The starting design was a 79-residue minibinder that laid its first two helices against a DUF4826 domain-containing protein from Pseudoalteromonas luteoviolacea. All structures and binding effects described here were model predictions, and experiments might show otherwise.

Target sequence: MSNSQQQKSLQSWQREQLHVAQRYLAEKGIITNKVIEKECRILPPALAIWRLEDQKGKGYWAVSGQVPTDAVEVKVANTARDVLRHLSFQWQLKADGIMSSGIKDKTQVDFANLLVNKAHDIYAIYDNDKLWANVAS

Starting binder sequence: SMSHEEFERKYFPALRSVRDAFDEAPPENKELAFDTAENAADYFIEQAERRGGAAARRQVREVKEIVAEVAERFREAQQ

Folding the sequences together gives this model.
């Protein structure tokens, strides 16, 4: 694959991930109309972390890629890096909630296991200083 | 399900604000700002088309006109 074709493939992936993140929020009733590109972190092909705003200026973090799509209000994390620590913890809490419930089916158990596995994956990204060495903020 | 009027009241302010959001974006971010506006519009168009009817067709035309205006502003920013 040539450098030009590789760059086009990465741009196409990035555009798709933005679409996935915005759709996730829109399905929850939150229409985002602004992206704060400076605060985003794009780590193809694994992960994209988006800083988005709705029409009232309310801020959100959203993640997509080879992870469960999720979003949180901006106040829970100051940086894209901190989003990963926050979500890693939240996904483990959610998994524990599922596994501690009285009756759960196979689909719920599989989802809880996925959450734990992906929580470890994003924490490893958070913890890798080399991935964040060039990020000023 | 939400009526066409309820849907418009709830979501159209966000869609009309995409022009302002695009204009506010710095020059280096205009491409991503345009992508953001298109995605918001695509979601609305999809929901309106599911509802169908003459009201939905008018809503889709209005949203497409908004996106076309943003696209023109994007082309101008590249000059």
């Amino acid at each position: 694959m040539s450098n030009s074709q590789q760059q086009k493939s990465l741009q196409s992936w990035q555009r798709e991930q933005l679409h996935v993140a915005q759709r996730y929020l829109a399905e929850k009733g939150i229409i985002t109309n602004k992206v704060i590109e400076k605060e985003c972190r794009i780590l193809p092909p694994a992960l994209a972390i988006w800083r988005l705003e709705d029409q009232k200026g309310k801020g959100y973090w959203a993640v997509s890629g080879q992870v469960p799509t999720d979003a949180v209000e901006v106040k829970v994390a100051n940086t894209a890096r901190d989003v990963l620590r926050h979500l890693s913890f939240q996904w483990q809490l959610k998994a524990d909630g599922i596994m501690s419930s009285g009756i759960k089916d196979k689909t719920q158990v599989d989802f809880a296991n996925l959450l734990v596995n992906k929580a470890h994956d994003i924490y490893a990204i958070y913890d890798n200083d080399k991935l964040w060495a060039n990020v000023a903020s | 399900s939400m009526s066409h009027e309820e849907f418009e009241r709830k979501y159209f302010p966000a869609l009309r604000s995409v022009r302002d959001a695009f204009d506010e974006a710095p020059p280096e971010n205009k491409e991503l700002a345009f992508d953001t506006a298109e995605n918001a519009a695509d979601y609305f168009i999809e929901q309106a088309e599911r509802r169908g009817g003459a009201a939905a067709r008018r809503q889709v035309r209005e949203v497409k006109e908004i996106v076309a205006e943003v696209a023109e502003r994007f082309r101008e920013a590249q000059q």

The binder's first helix ran along target residues Ile31, Asn33, Lys34 and Gln55. Its second placed Thr36 between a target helix and strand, with binder Leu32, Asn39 and Tyr43 extending the interface on either side.

## Mutant 1: Ser17

Serine 17, hydrogen-bonded to target Asn33, was changed to leucine. In this variant, predicted recognition of the target was about equal to that of the starting design, which was retained. Leu17 rested against target Gln55 and binder Ala21 met target Lys34, perhaps offsetting the lost bond.

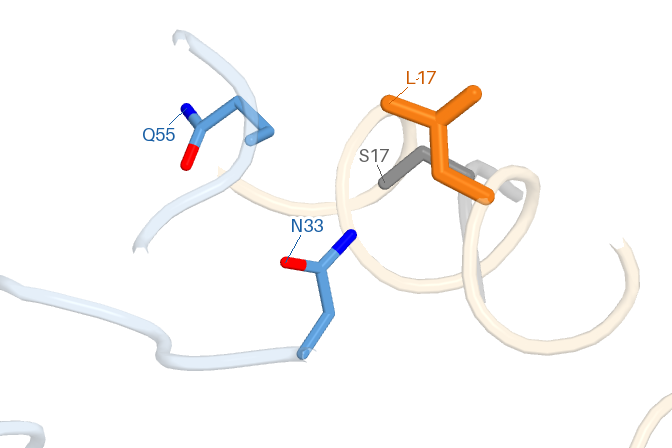
Serine 17 (gray) to leucine (orange), with target Asn33 and Gln55 (blue). These views use one predicted model apiece and draw its polar contacts as dashes; only those that persist from model to model count as bonds in the text.

## Mutant 2: Thr36

Threonine 36, which touched target Gln22, Asn33 and Lys34, was changed to valine. The mutant was expected to bind far more tightly and became the working design. Val36 kept those contacts, including a backbone hydrogen bond to Gln22, and added target Leu18 and Val35. Exchanging a hydroxyl for a methyl group probably suited this nonpolar patch while preserving the branched shape.

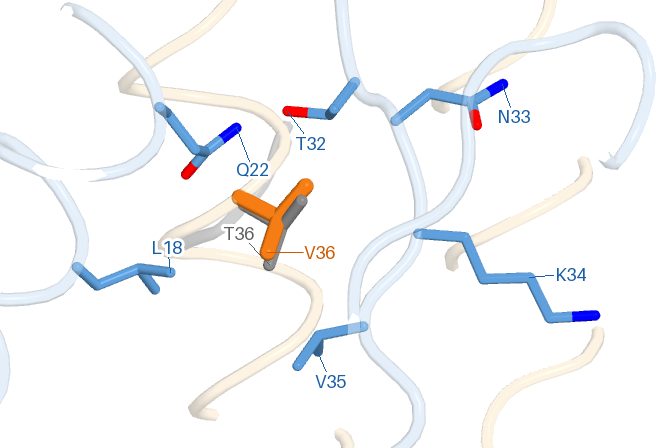
Threonine 36 to valine, with target Leu18, Gln22 and Val35.

## Mutant 3: Leu32

Leucine 32, lying against target Glu37 and Trp50, was changed to phenylalanine. Given this replacement, the model expected diminished binding, and leucine stayed. The ring additionally reached target Gln14 and Val35, so lost contacts were no explanation; its rigid bulk may have fitted less comfortably.

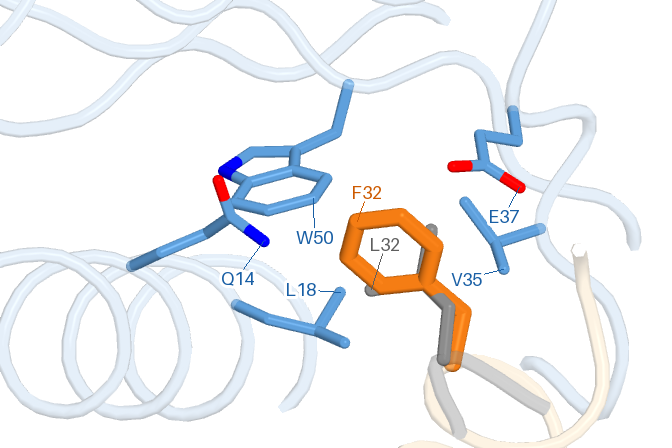
Leucine 32 to phenylalanine, with target Gln14, Val35, Glu37 and Trp50.

## Mutant 4: Val18 and Tyr43

Valine 18 to aspartate was paired with tyrosine 43 to glutamate. The valine had touched target Asn33, and the tyrosine target Ala26, Glu27 and Ile31. The swap left a far weaker predicted binder, which was discarded. It could not be placed reliably, but burying carboxylates where uncharged side chains had packed was plausibly costly.

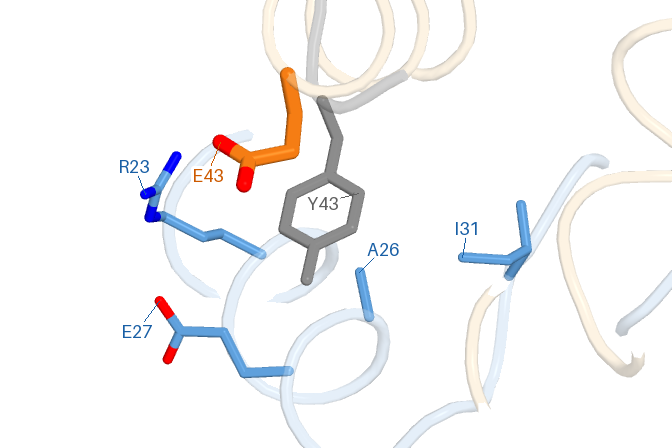
Tyrosine 43 to glutamate, overlaid on the earlier pose, with target Ala26, Glu27 and Ile31.

## Mutant 5: Glu24 and Val36

Glutamate 24, salt-bridged to target Lys34, and valine 36, beside target Leu18 and Val35, were both changed to lysine. This form was modelled to grip far less tightly and was dropped. No dependable pose emerged. Repulsion from Lys34 or a charge in the nonpolar patch could have been responsible.

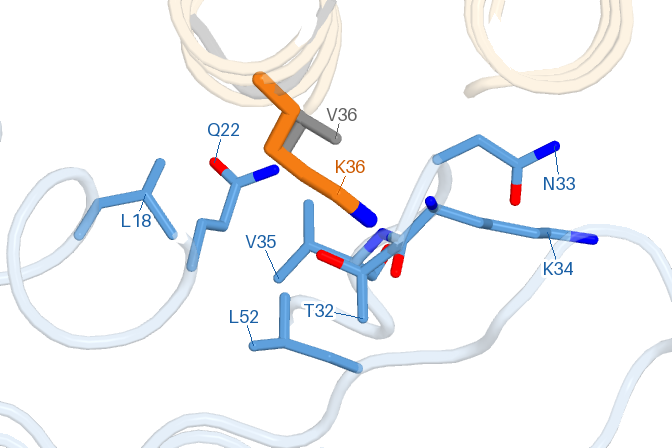
Valine 36 to lysine, overlaid on the earlier pose, with target Leu18, Lys34 and Val35.

## Mutant 6: Lys10 and Pro13

Lysine 10 to tryptophan and proline 13 to leucine were examined at sites touching target Gly29 and Gln55, respectively. Predicted binding was greatly diminished, and neither was kept. The binder's placement was uncertain, though the larger side chains may have crowded these target loops.

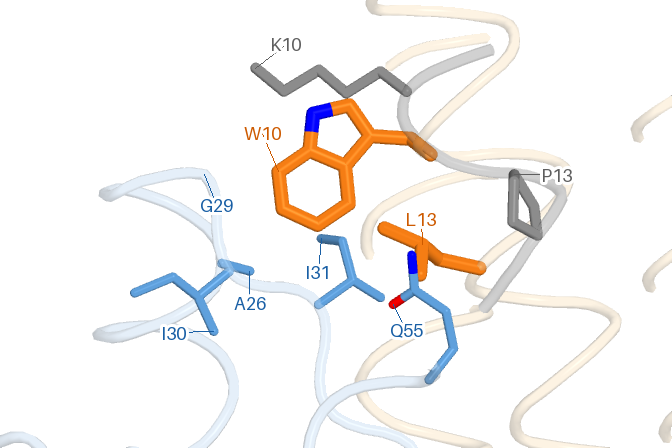
Lysine 10 to tryptophan and proline 13 to leucine, overlaid on the earlier pose, with target Gly29 and Gln55.

## Mutant 7: Ala14 and Val36

Alanine 14, against target Ile31 and Gln55, was changed to phenylalanine, and valine 36, between the target's helix and strand, to glycine. Computed recognition was far poorer than in the working design, which stood. Gly36 retained only the backbone bond to target Gln22, and Phe14 merely grazed the alanine's partners. Binder Tyr11 lost target Ile31, although binder Lys10 gained loop contacts. The lost packing probably outweighed those gains.

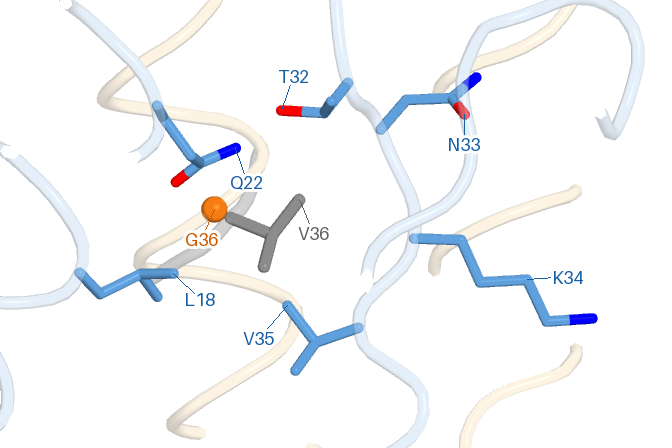
Valine 36 to glycine, with target Leu18, Gln22 and Val35.

## Mutant 8: Asn39

Asparagine 39, hydrogen-bonded to target His19 and Gln22, was changed to tyrosine. The mutant was expected to bind far more weakly and was set aside. Its pose was unresolved, but a large ring presumably could not reproduce the compact amide's bonding geometry.

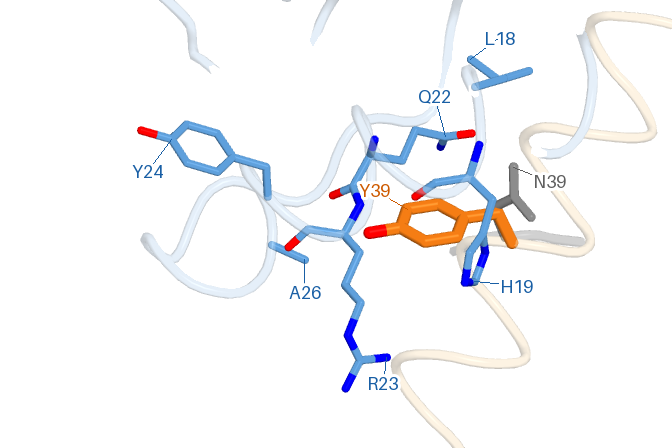
Asparagine 39 to tyrosine, overlaid on the earlier pose, with target His19 and Gln22.

## Mutant 9: Leu32 and Ala33

Leucine 32 to phenylalanine, beside target Glu37 and Trp50, was combined with alanine 33 to glutamate, where the alanine had only brushed target Val35. Given both, the model expected diminished binding, and neither was adopted. Phe32 again added target Gln14 and Val35, while Glu33 touched target Lys34 and bonded to the Val35 backbone. Binder Val36, however, lost target Leu18. Phenylalanine, already unfavorable alone, was a likely contributor.

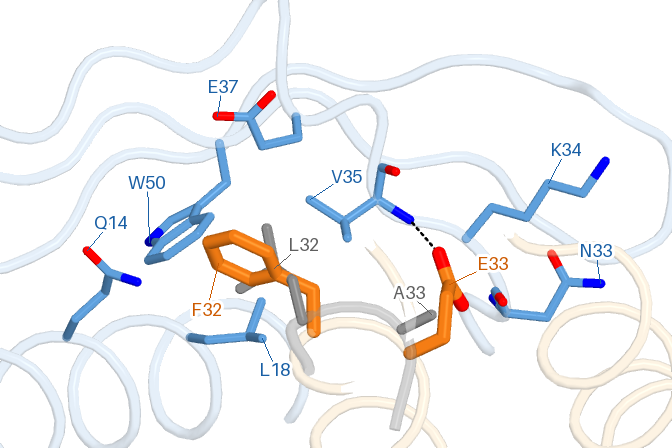
Leucine 32 to phenylalanine and alanine 33 to glutamate, with target Lys34, Val35 and Trp50.

## Mutant 10: Val18 and Ala21

Valine 18 to alanine and alanine 21 to asparagine altered residues resting on target Asn33. Swapping them in gave a stronger predicted binder, the new working design. Ala18 still touched Asn33, while Asn21 hydrogen-bonded to its backbone and met target Lys34. Binder Ala14 gained backbone bonds to target Asn33 and Gln55, and binder Phe44 reached target Ile31, though the binder's Glu24 salt bridge disappeared. A smaller residue may have let the helix settle while the amide anchored it, but neither replacement was tested alone.

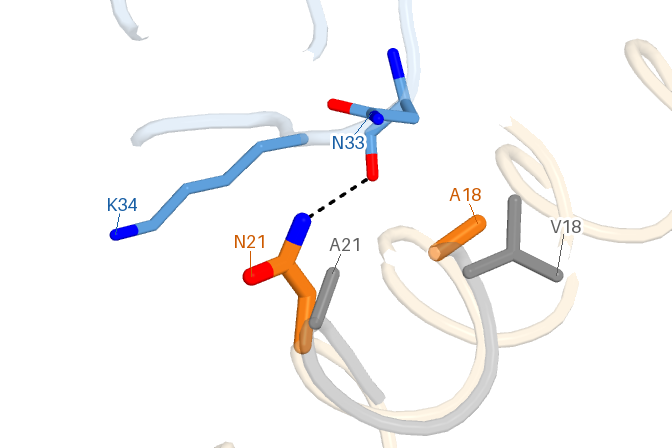
Valine 18 to alanine and alanine 21 to asparagine, with target Asn33 and Lys34.

## Mutant 11: Ala18 and Glu46

Alanine 18, against target Asn33, was changed to histidine, and glutamate 46, salt-bridged to target Arg23, to methionine. This form gripped far less tightly in the model and was abandoned. With no trustworthy pose, crowding at Asn33 and loss of the charge pair both remained possible causes.

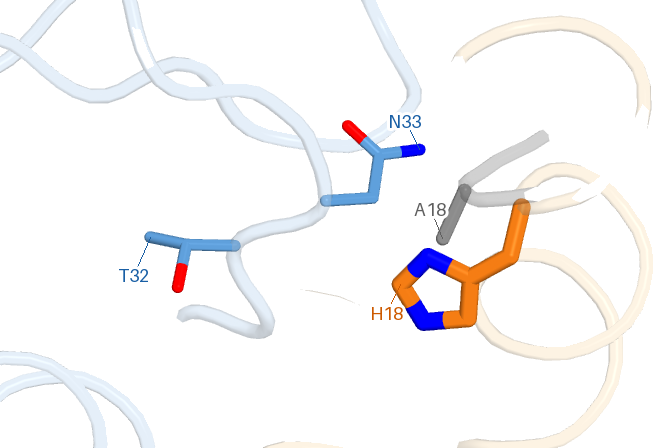
Alanine 18 to histidine, with target Thr32 and Asn33.

## Mutant 12: Asn39

Asparagine 39 to leucine was examined at the site bonded to target His19 and Gln22. Predicted binding was sharply diminished, so asparagine remained. No reliable arrangement was found. Since similarly sized leucine fared badly, as tyrosine had, hydrogen bonding probably mattered beyond size alone.

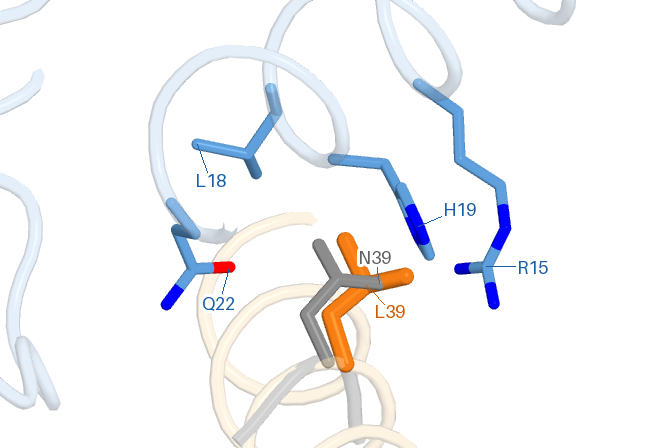
Asparagine 39 to leucine, with target His19 and Gln22.

## Mutant 13: Ala14 and Val36

Alanine 14, contacting target Ile31, Asn33 and Gln55, was changed to leucine, and valine 36, beside target Leu18 and Val35, to methionine. Modelled recognition was far poorer, and the working design was unchanged. The complex could not be placed with confidence; despite being nonpolar, either side chain may have been too large.

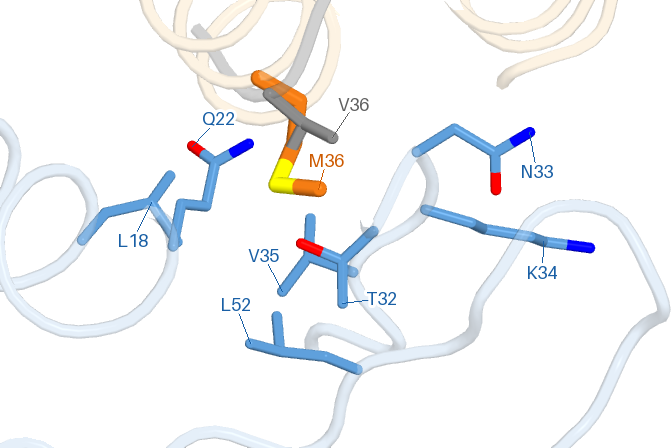
Valine 36 to methionine, with target Leu18, Gln22 and Val35.

## Mutant 14: Ser17 and Tyr43

Serine 17, bonded to target Asn33, was changed to alanine, and tyrosine 43, covering target Ala26 and Ile31, to glycine. The mutant was expected to bind more weakly and was not retained. Ala17 still touched Asn33, but Gly43 scarcely reached the target, and binder Ala14 lost its backbone bonds to it. New hydrogen bonds from binder Lys10, Tyr11 and Gln47 apparently could not compensate.

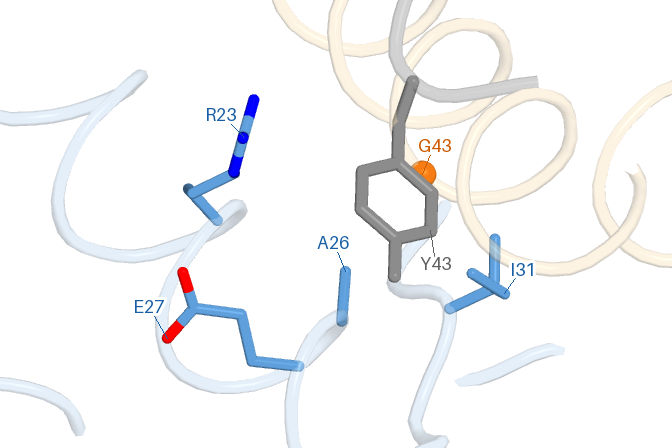
Tyrosine 43 to glycine, with target Ala26 and Ile31.

## Mutant 15: Lys10 and Phe44

Lysine 10, by then only skimming target Gly29, Ile31 and Gln55, was changed to arginine, and phenylalanine 44, against target Ile31, to isoleucine. Given these replacements, the model expected improved binding, and both entered the working design. Arg10 remained marginal and Ile44 made no consistent target contact, so the contacts did not explain the gain.

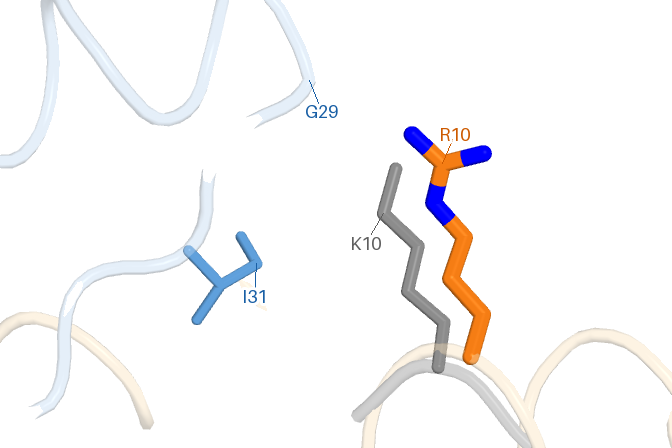
Lysine 10 to arginine, with target Gly29 and Ile31.

## Mutant 16: Ala18 and Asn21

Alanine 18, touching target Asn33, was changed to histidine, and asparagine 21, bonded to that residue's backbone, to glutamine. The exchange left a much weaker predicted binder and was rejected. His18 bonded to the backbone of target Thr32, but Gln21 only leaned on target Asn33 and Lys34, and binder Ala14 lost its bonds to the target. The larger residues may have held the helix away from the strand.

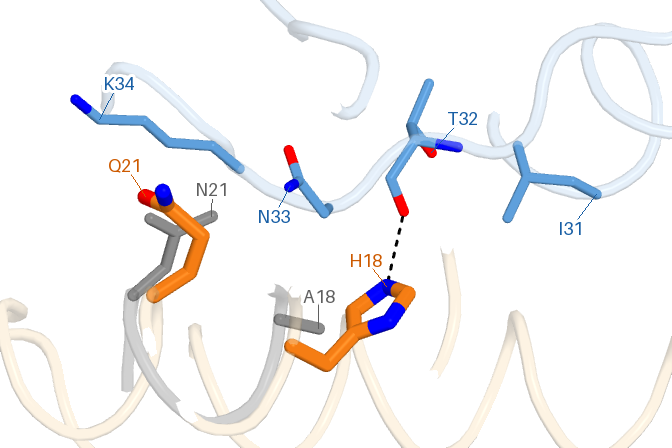
Alanine 18 to histidine and asparagine 21 to glutamine, with target Thr32, Asn33 and Lys34.

## Mutant 17: Ser17 and Asn29

Serine 17 to glycine and asparagine 29 to lysine altered residues hydrogen-bonded to target Asn33 and Glu37, respectively. This form was predicted to grip about as tightly as the working design, which was kept. Both new residues hardly met those partners, suggesting that the bonds were dispensable.

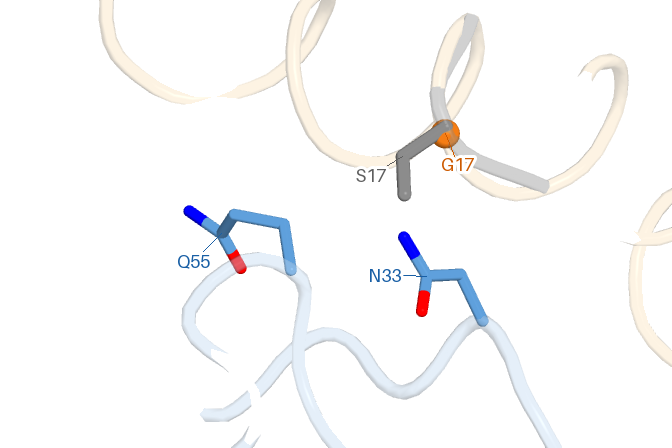
Serine 17 to glycine, with target Asn33 and Gln55.

## The final design and the target's preferences

Mutant 15 was the best overall, with far better predicted binding than the start and a confidently modelled interface. It carried Arg10, Ala18, Asn21, Val36 and Ile44.

Final binder sequence: SMSHEEFERRYFPALRSARDNFDEAPPENKELAFDVAENAADYIIEQAERRGGAAARRQVREVKEIVAEVAERFREAQQ

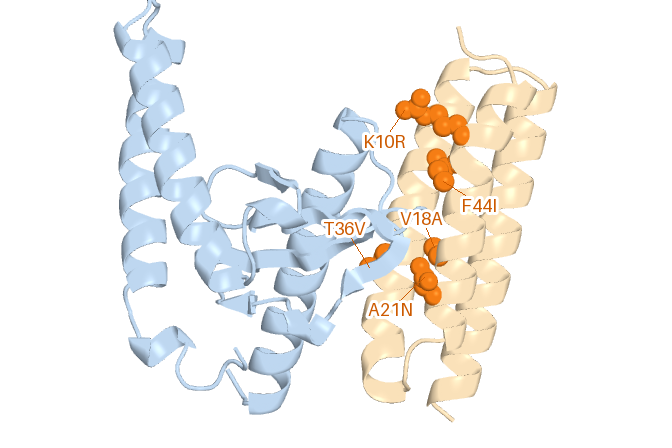
The final complex, with the target pale blue, the binder pale orange and side chains differing from the start as orange spheres.

On the binder's second helix, the predictions most clearly favored compact, nonpolar Val36 against target Leu18 and Val35, and the amide of Asn39 bonding to target His19 and Gln22. They also preferred leucine to phenylalanine at position 32. Paired replacements suggested, less directly, keeping binder Tyr43 over target Ala26 and Ile31, small residues at binder positions 14 and 18, and binder Asn21 at the backbone of target Asn33. Binder positions 17 and 29 appeared tolerant. The predictions argued against removing the amide at position 39 and, with the caution due to paired changes, against bulk where the first helix lay closest, or charge, extra length or a missing side chain at position 36.